# A minibinder against the ribosomal silencing factor RsfS

The starting design is a 66-residue helical minibinder, and its target is the ribosomal silencing factor RsfS from Bacteroidota.

Target sequence: MQGQNKPGDIINCIIEGIKEKKGEEIVKLDLKNLEQAVTDYFIICHANSNRQVDAIADHVEKNLRKQYQEHVLHKEGTSQAEWILLDYANIVVHVFKKDVRNTYKLEELWGDGELTRISDLKEQE

Starting binder sequence: MEESRRALYLFLERIRERSRRNPSRKVIDRNLRILRKMLKILEDDEEAREIIEELIREFEEMRRRR

Predicted structure:
């Protein structure tokens, strides 16, 4: 099972799950060019309420488990849902409350990585 | 303490675990840059600051030995 899932497929599943729950300003940070980086990828987004942060993270986790049998290794932050971290080893998902995202600015901390901004899809026909 | 600190601790442990792989000077300098920026962000979190300061000292010692 492990090794059958390509990172790109997992990343796409994460991004679609975020979009389905209206997560905002989705970015992918590719860290593979950095020696001994903490992971290969960050996926980062935010929402405007703690409830929405929790809903996004829960949805992403359930989608990965159902569609790819990928189980989170470490999950932090669900109690207050200001910053939920889902650790899938080579991919780490960060779902922030907007003000907390602006405090930590992970994109700047790991600014040597390759950042891709994912366009939000609005639900239309 | 705020819940965002729990997510931070996971990062700090990941950085510590990676340092056991005999990091190059570039890795040491990158981690020091990140840790010092995190330290500036954490104004009133004494526990997190102590952990970050310990990691900074560890990487500074590694840099001196290289």
């Amino acid at each position: 099972m492990q090794g059958q899932n390509k990172p790109g497929d997992i990343i796409n599943c994460i991004i679609e799950g975020i979009k389905e729950k209206k997560g905002e300003e989705i970015v992918k940070l590719d860290l593979k060019n950095l020696e001994q980086a903490v992971t290969d990828y960050f996926i980062i987004c935010h929402a405007n309420s703690n409830r929405q942060v929790d809903a996004i993270a829960d949805h992403v986790e359930k989608n990965l488990r159902k569609q790819y049998q990928e189980h989170v290794l470490h999950k932090e932050g669900t109690s207050q849902a200001e910053w939920i971290l889902l650790d899938y080893a080579n991919i780490v998902v960060h779902v922030f409350k907007k003000d907390v995202r602006n405090t930590y600015k992970l994109e700047e901390l790991w600014g040597d990585g390759e950042l891709t901004r994912i366009s939000d899809l609005k639900e239309q026909e | 303490m705020e819940e965002s600190r729990r997510a931070l601790y996971l990062f700090l442990e990941r950085i510590r675990e990676r340092s056991r792989r005999n990091p190059s000077r570039k890795v040491i300098d990158r981690n020091l840059r990140i840790l010092r920026k995190m330290l500036k962000i954490l104004e009133d979190d004494e526990e997190a600051r102590e952990i970050i300061e310990e990691l900074i000292r560890e990487f500074e010692e590694m840099r001196r030995r290289r």

The binder's first helix lays A7, L10 and F11 across a target sheet that includes F42, H74, W83 and L85, while binder R14 forms a salt bridge with target D87. Binder R18, R21 and R30 hydrogen-bond to the target loop at E35–V38. The second helix sets I34, M38 and I41 against target Y104, L109 and W110.

All structures and binding outcomes here are computed, and none has been measured. Each variant is built on the current lead and compared with it.

## 1. L10R, I15L, I41A, L42Y

This variant is predicted to bind worse than the starting design and is dropped. Binder R10 gains a salt bridge with target D87, L15 packs against target V38 and W110, and A41 and Y42 touch target Y104. However, binder E3 loses backbone hydrogen bonds and F11 leaves target H94, which may outweigh the gains.

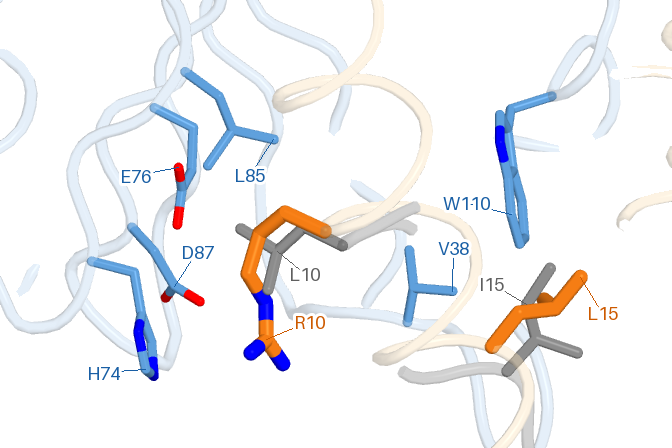
L10R and I15L near target V38, H74, D87 and W110, with old side chains gray, new ones orange and target residues blue. Only one of the repeated predictions is pictured each time, with dashes for its possible hydrogen bonds; the text goes by what most predictions agree on, which may be fewer bonds.

## 2. S4M, F11L

With S4M and F11L in place, the binder is predicted to bind far more tightly, and this becomes the current lead. Binder M4 keeps serine's contact with target W83 and extends to V100 and Y104. Binder L11 retains target F42 and H94, exchanging W110 for W83 and L85. Better hydrophobic packing around W83 is a plausible cause, though neither substitution can be credited separately.

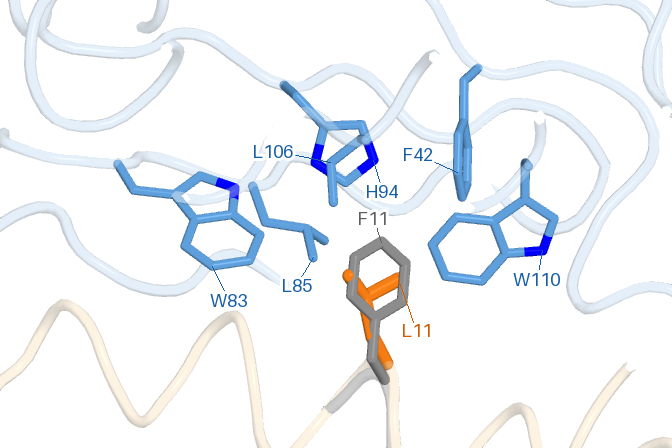
F11L among target F42, W83, L85, H94 and W110.

## 3. E3I, V27A

In the model, this variant looks neither better nor worse than the current lead, which stays. Binder I3 keeps only Q80 of the target loop residues that glutamate touched, and A27 scarcely reaches target E35 and Q36. These peripheral contacts seem to contribute little.

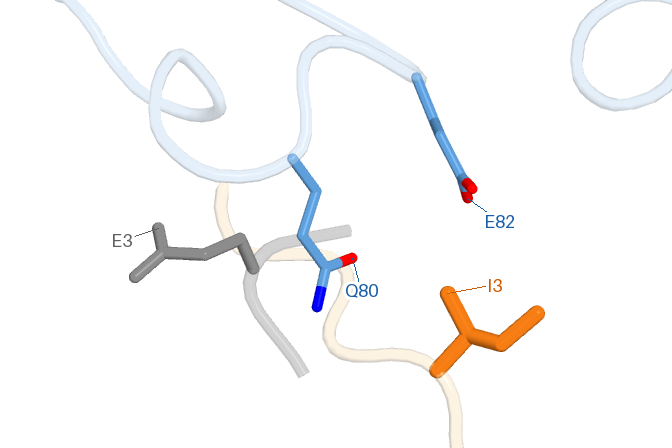
E3I beside target Q80 and E82, with the old binder laid onto the new pose.

## 4. E3S, L10K

The predicted interaction is preserved with E3S and L10K, and the lead is unchanged. Binder S3 trades loop packing for a hydrogen bond to target S79. Binder K10 still lies on target H74 and L85, adding contact with E76 and a hydrogen bond to H74. Lysine's aliphatic stem probably stands in for leucine.

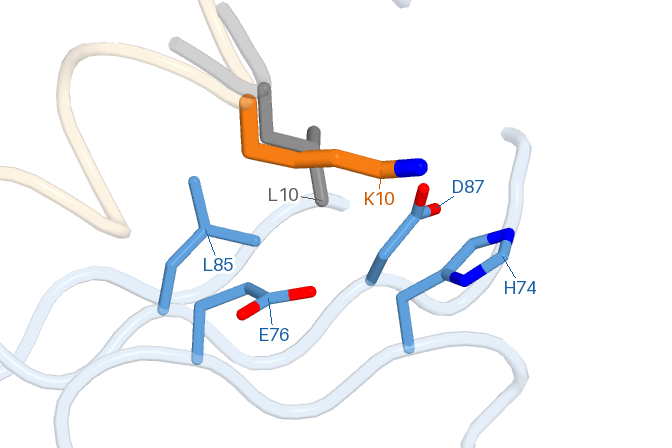
L10K beside target H74, E76, L85 and D87.

## 5. L8V, L11Y, M38V, I41N

This variant is set aside, with far worse predicted binding. In the lead, binder L8 and L11 cover target W83, while M38 and I41 meet the target's Y104–W110 stretch. The variant yields no reliable pose, so its contacts cannot be read. Disturbing both hydrophobic patches at once may be too much.

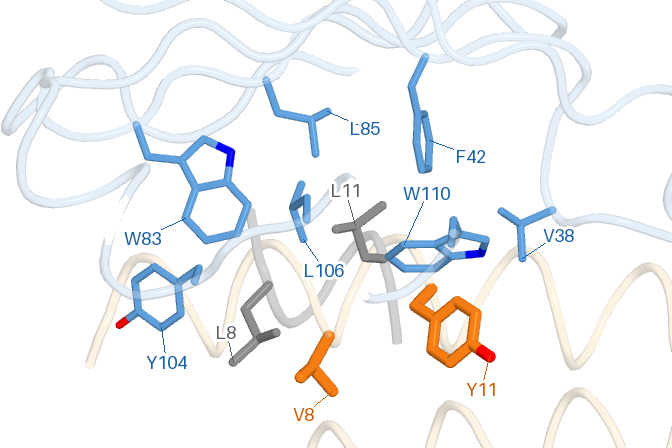
L11Y and L8V with target F42, W83, L85, Y104 and W110.

## 6. S19Q, S24K, I34D, I41L

With these substitutions, the binder is expected to bind more loosely, so the lead stands. Binder K24 forms a salt bridge with target E35, L41 shifts from target Y104 to K105 and L109, and Q19 finds no stable partner. Binder D34 largely abandons isoleucine's packing on target L109 and W110. Placing a charge at that hydrophobic patch is a likely cost.

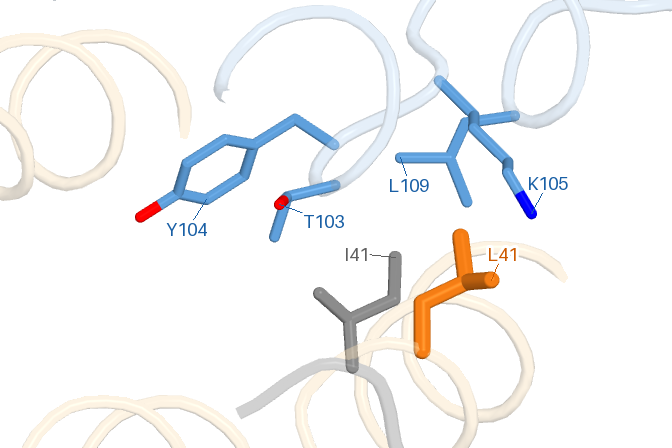
I41L near target Y104, K105 and L109.

## 7. R18A, V27A

This variant looks level with the current lead in predicted binding and is not carried forward. Binder A18 gives up arginine's hydrogen bonds to the backbone of target A37 and V38, and A27 again only grazes target E35 and Q36. Both original side chains appear dispensable, despite their contacts.

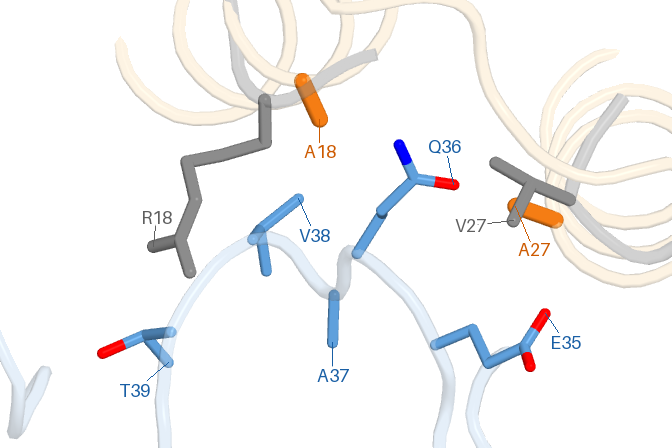
R18A and V27A along the target loop from E35 to T39.

## 8. A7G, L10P, R18Q, I41F

The modelled interaction is weakened in this variant, and the lead is kept. Binder G7 loses most of alanine's packing on target W83 and L85, while P10 still touches target H74 and L85. Binder Q18 hydrogen-bonds to the backbone of target Q36, and F41 spreads over target Y104, K105 and L109. Glycine and proline both tend to destabilize helices, which could explain the decline.

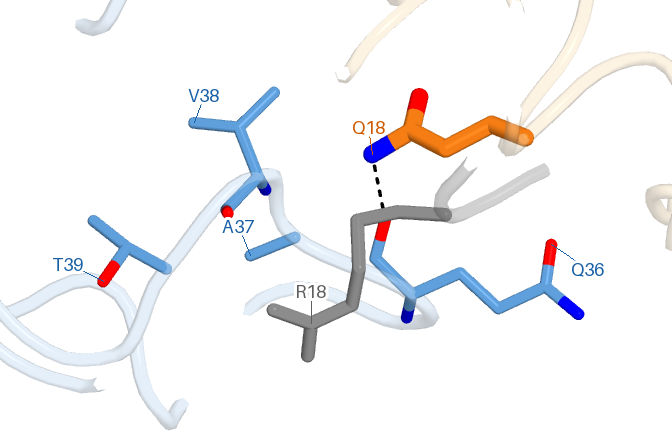
R18Q beside target Q36, A37 and V38.

## 9. L11E, R21F

The L11E, R21F variant is dropped, as it is predicted to bind far worse. Binder F21 keeps the main-chain hydrogen bond to target Q36. Binder E11 retains target L85 and H94 but loses F42 and W83. Burying a carboxylate in this largely nonpolar site is the likelier source of the damage.

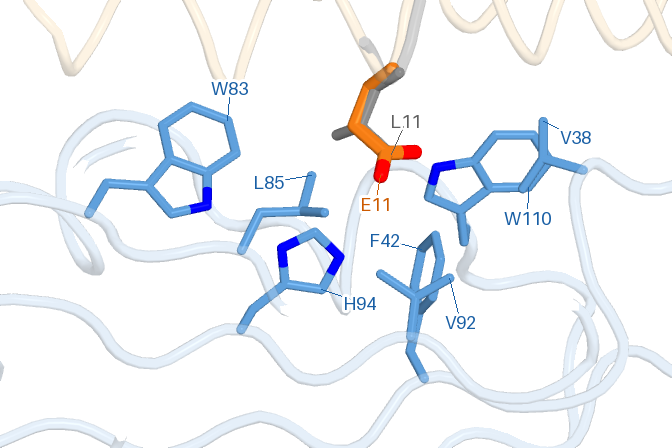
L11E among target F42, W83, L85 and H94.

## 10. A7T, R18A, I41N, L42V

With these substitutions, predicted binding is far tighter, and the variant becomes the current lead. Binder T7 keeps alanine's packing on target W83 and L85 and adds a hydrogen bond to the W83 backbone. Binder N41 replaces packing on target Y104 with a hydrogen bond to its backbone, while V42 maintains contact with that residue. Binder A18 sheds arginine's bonds, and E3 regains backbone bonds to target T78–Q80.

The new backbone hydrogen bonds plausibly drive the gain, but no substitution is isolated. I41N also appeared in the much weaker variant 5, so it is no guarantee of improvement.

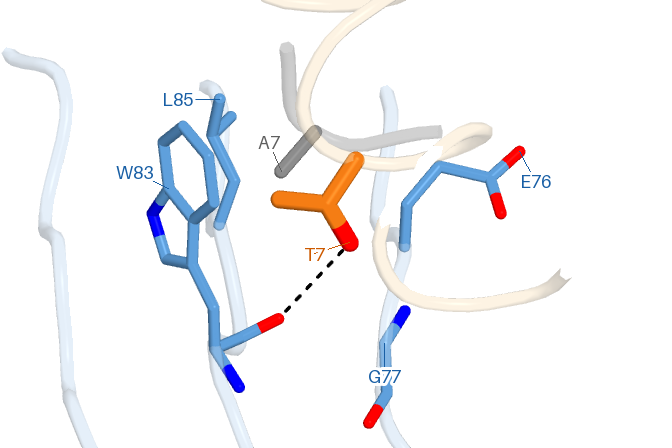
A7T beside target E76, G77, W83 and L85.

## 11. L10W, M38Q

This variant looks like a worse binder in the model and is not kept. Binder W10 adds target D87 to leucine's contacts, but binder R14 loses packing on D87 and L11 leaves target F42. Binder Q38 keeps target L109 and loses Y104. Crowding by tryptophan or lost hydrophobic contact from methionine could each be responsible.

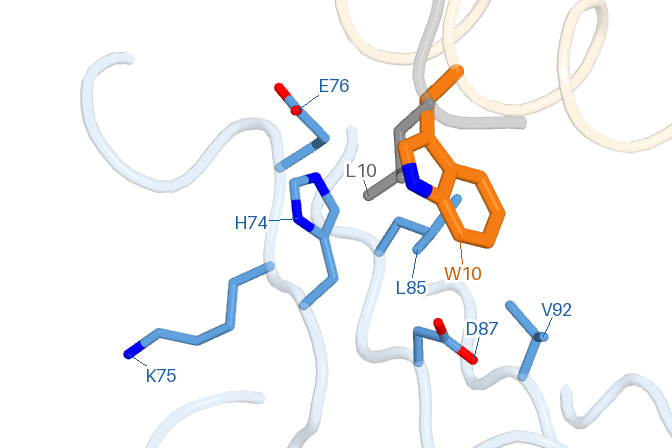
L10W over target H74, E76, L85 and D87.

## 12. E2L, L11F, A18V, A48D

Here the predicted interaction is weakened, and the lead holds. Binder F11 adds target H94 and L106 to leucine's contacts, and D48 hydrogen-bonds to target Y104, while L2 and V18 contribute little contact. Binder R14 and R30 lose some packing. The contacts do not clearly explain the result, although it agrees with variant 2 in favoring leucine at binder position 11.

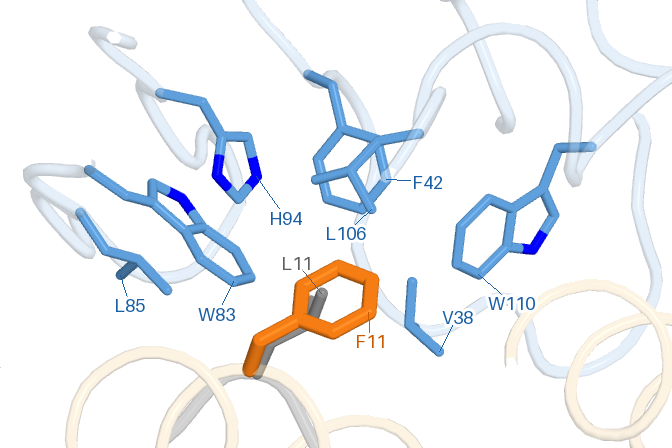
L11F among target F42, W83, H94, L106 and W110.

## 13. R14K, N22G

This variant brings no predicted gain or loss, so the lead remains. Binder K14 keeps the salt bridge with target D87 and packs on target V38 and V92, but lacks arginine's backbone hydrogen bonds. Binder position 22 only brushes target Q36 either way. The positive charge may matter more than which residue supplies it.

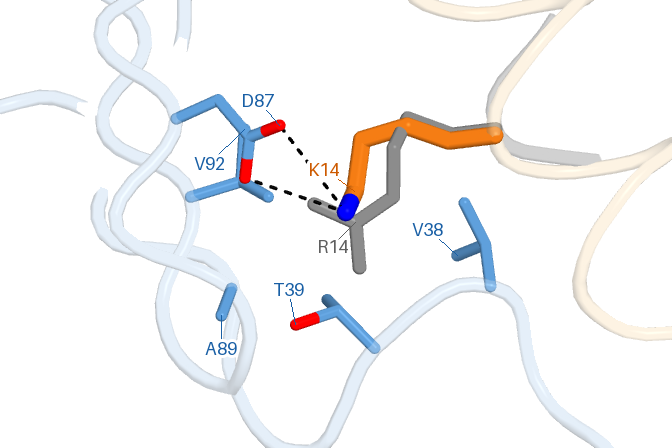
R14K beside target V38, D87, A89 and V92.

## 14. I15V, R21Y, P23E, R30W

With these substitutions, the binder is modelled to bind more loosely, and they are discarded. The shorter binder V15 withdraws from target V38 and W110, and neither Y21 nor E23 holds a target contact. Binder W30 packs on target L34, Q36 and D112 but loses arginine's backbone bonds to E35 and Q36. A weaker hold on this target loop is a reasonable explanation.

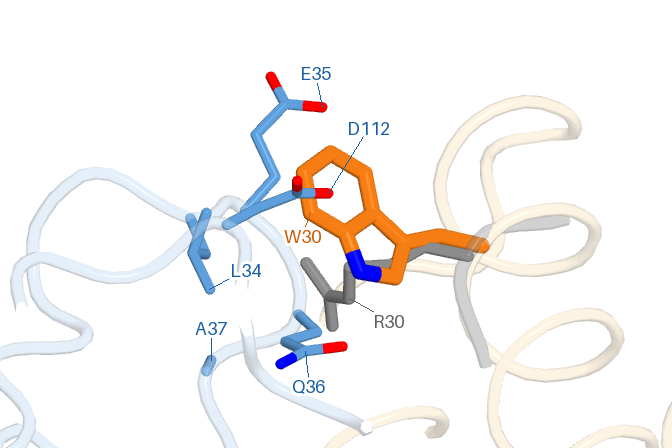
R30W near target L34, E35, Q36 and D112.

## 15. A18F, N22S

This variant looks worse than the current lead in predicted binding and is left behind. Binder F18 packs on target Q36, A37 and V38, which alanine hardly reached. However, binder S22 makes no lasting contact and R21 loses its backbone bond to target Q36. The ring may displace the neighboring binder loop, though N22S could also do so.

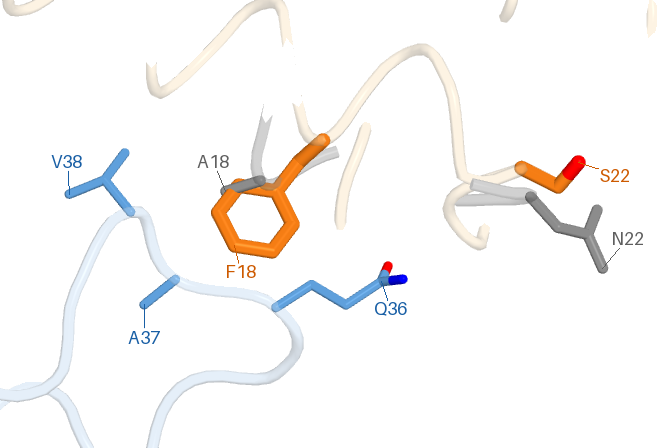
A18F and N22S beside target Q36, A37 and V38.

## 16. I15M, K37Q

The computed interaction is preserved in this variant, and the lead is unchanged. Binder M15 keeps target W110 but loses V38, while Q37 packs on target L109 as lysine did. The charge at binder position 37 appears unnecessary.

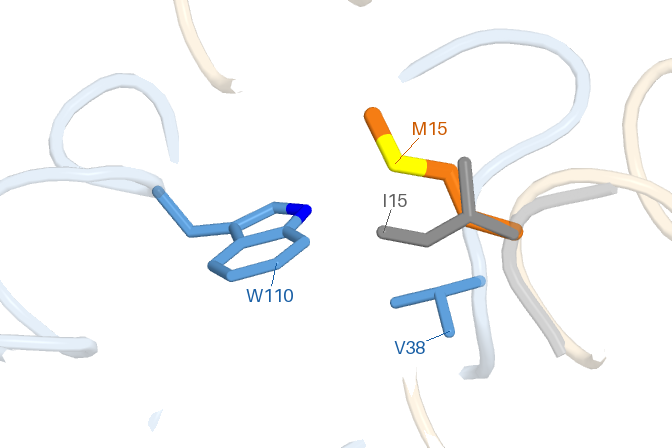
I15M beside target V38 and W110.

## The best design and what the target favors

The best design is variant 10, which carries S4M, A7T, F11L, R18A, I41N and L42V. It is predicted to bind far better than the starting design, with a confidently modelled interface.

Final binder sequence: MEEMRRTLYLLLERIREASRRNPSRKVIDRNLRILRKMLKNVEDDEEAREIIEELIREFEEMRRRR

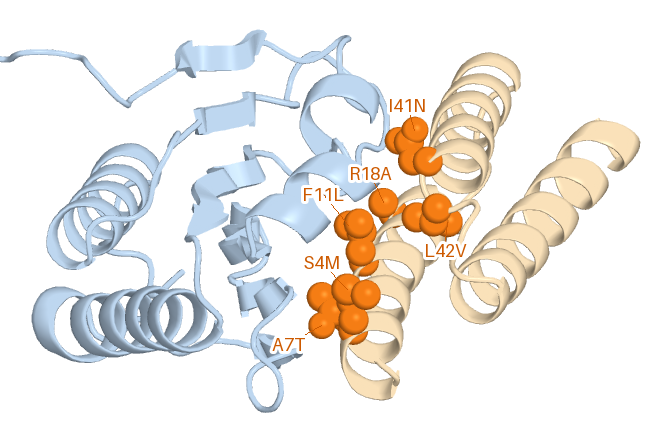
The final complex, with the target pale blue, the binder pale orange and side chains that differ from the start as orange spheres.

Because substitutions were tested in groups, preferences at single positions are inferences. The predictions favor a hydrophobic core around target F42, W83 and W110, supplied by binder M4, L8, L11 and I15, with leucine the best-supported choice at position 11. They also favor nonpolar binder residues at 34 and 38 against target L109 and its neighbors.

Around that core, the predictions favor hydrogen bonds to the target backbone: binder T7 to W83, N41 to Y104, and R21 and R30 to the E35–Q36 loop. Arginine or lysine at binder position 14 suits target D87, and leucine or lysine suits binder position 10. Binder positions 3, 27 and 37 tolerate change, and alanine suffices at 18.

The predictions argue against acidic residues at binder positions 11 and 34, glycine or proline in the first helix, and bulky aromatics at binder positions 10, 11, 18 and 30, even where those rings add contacts.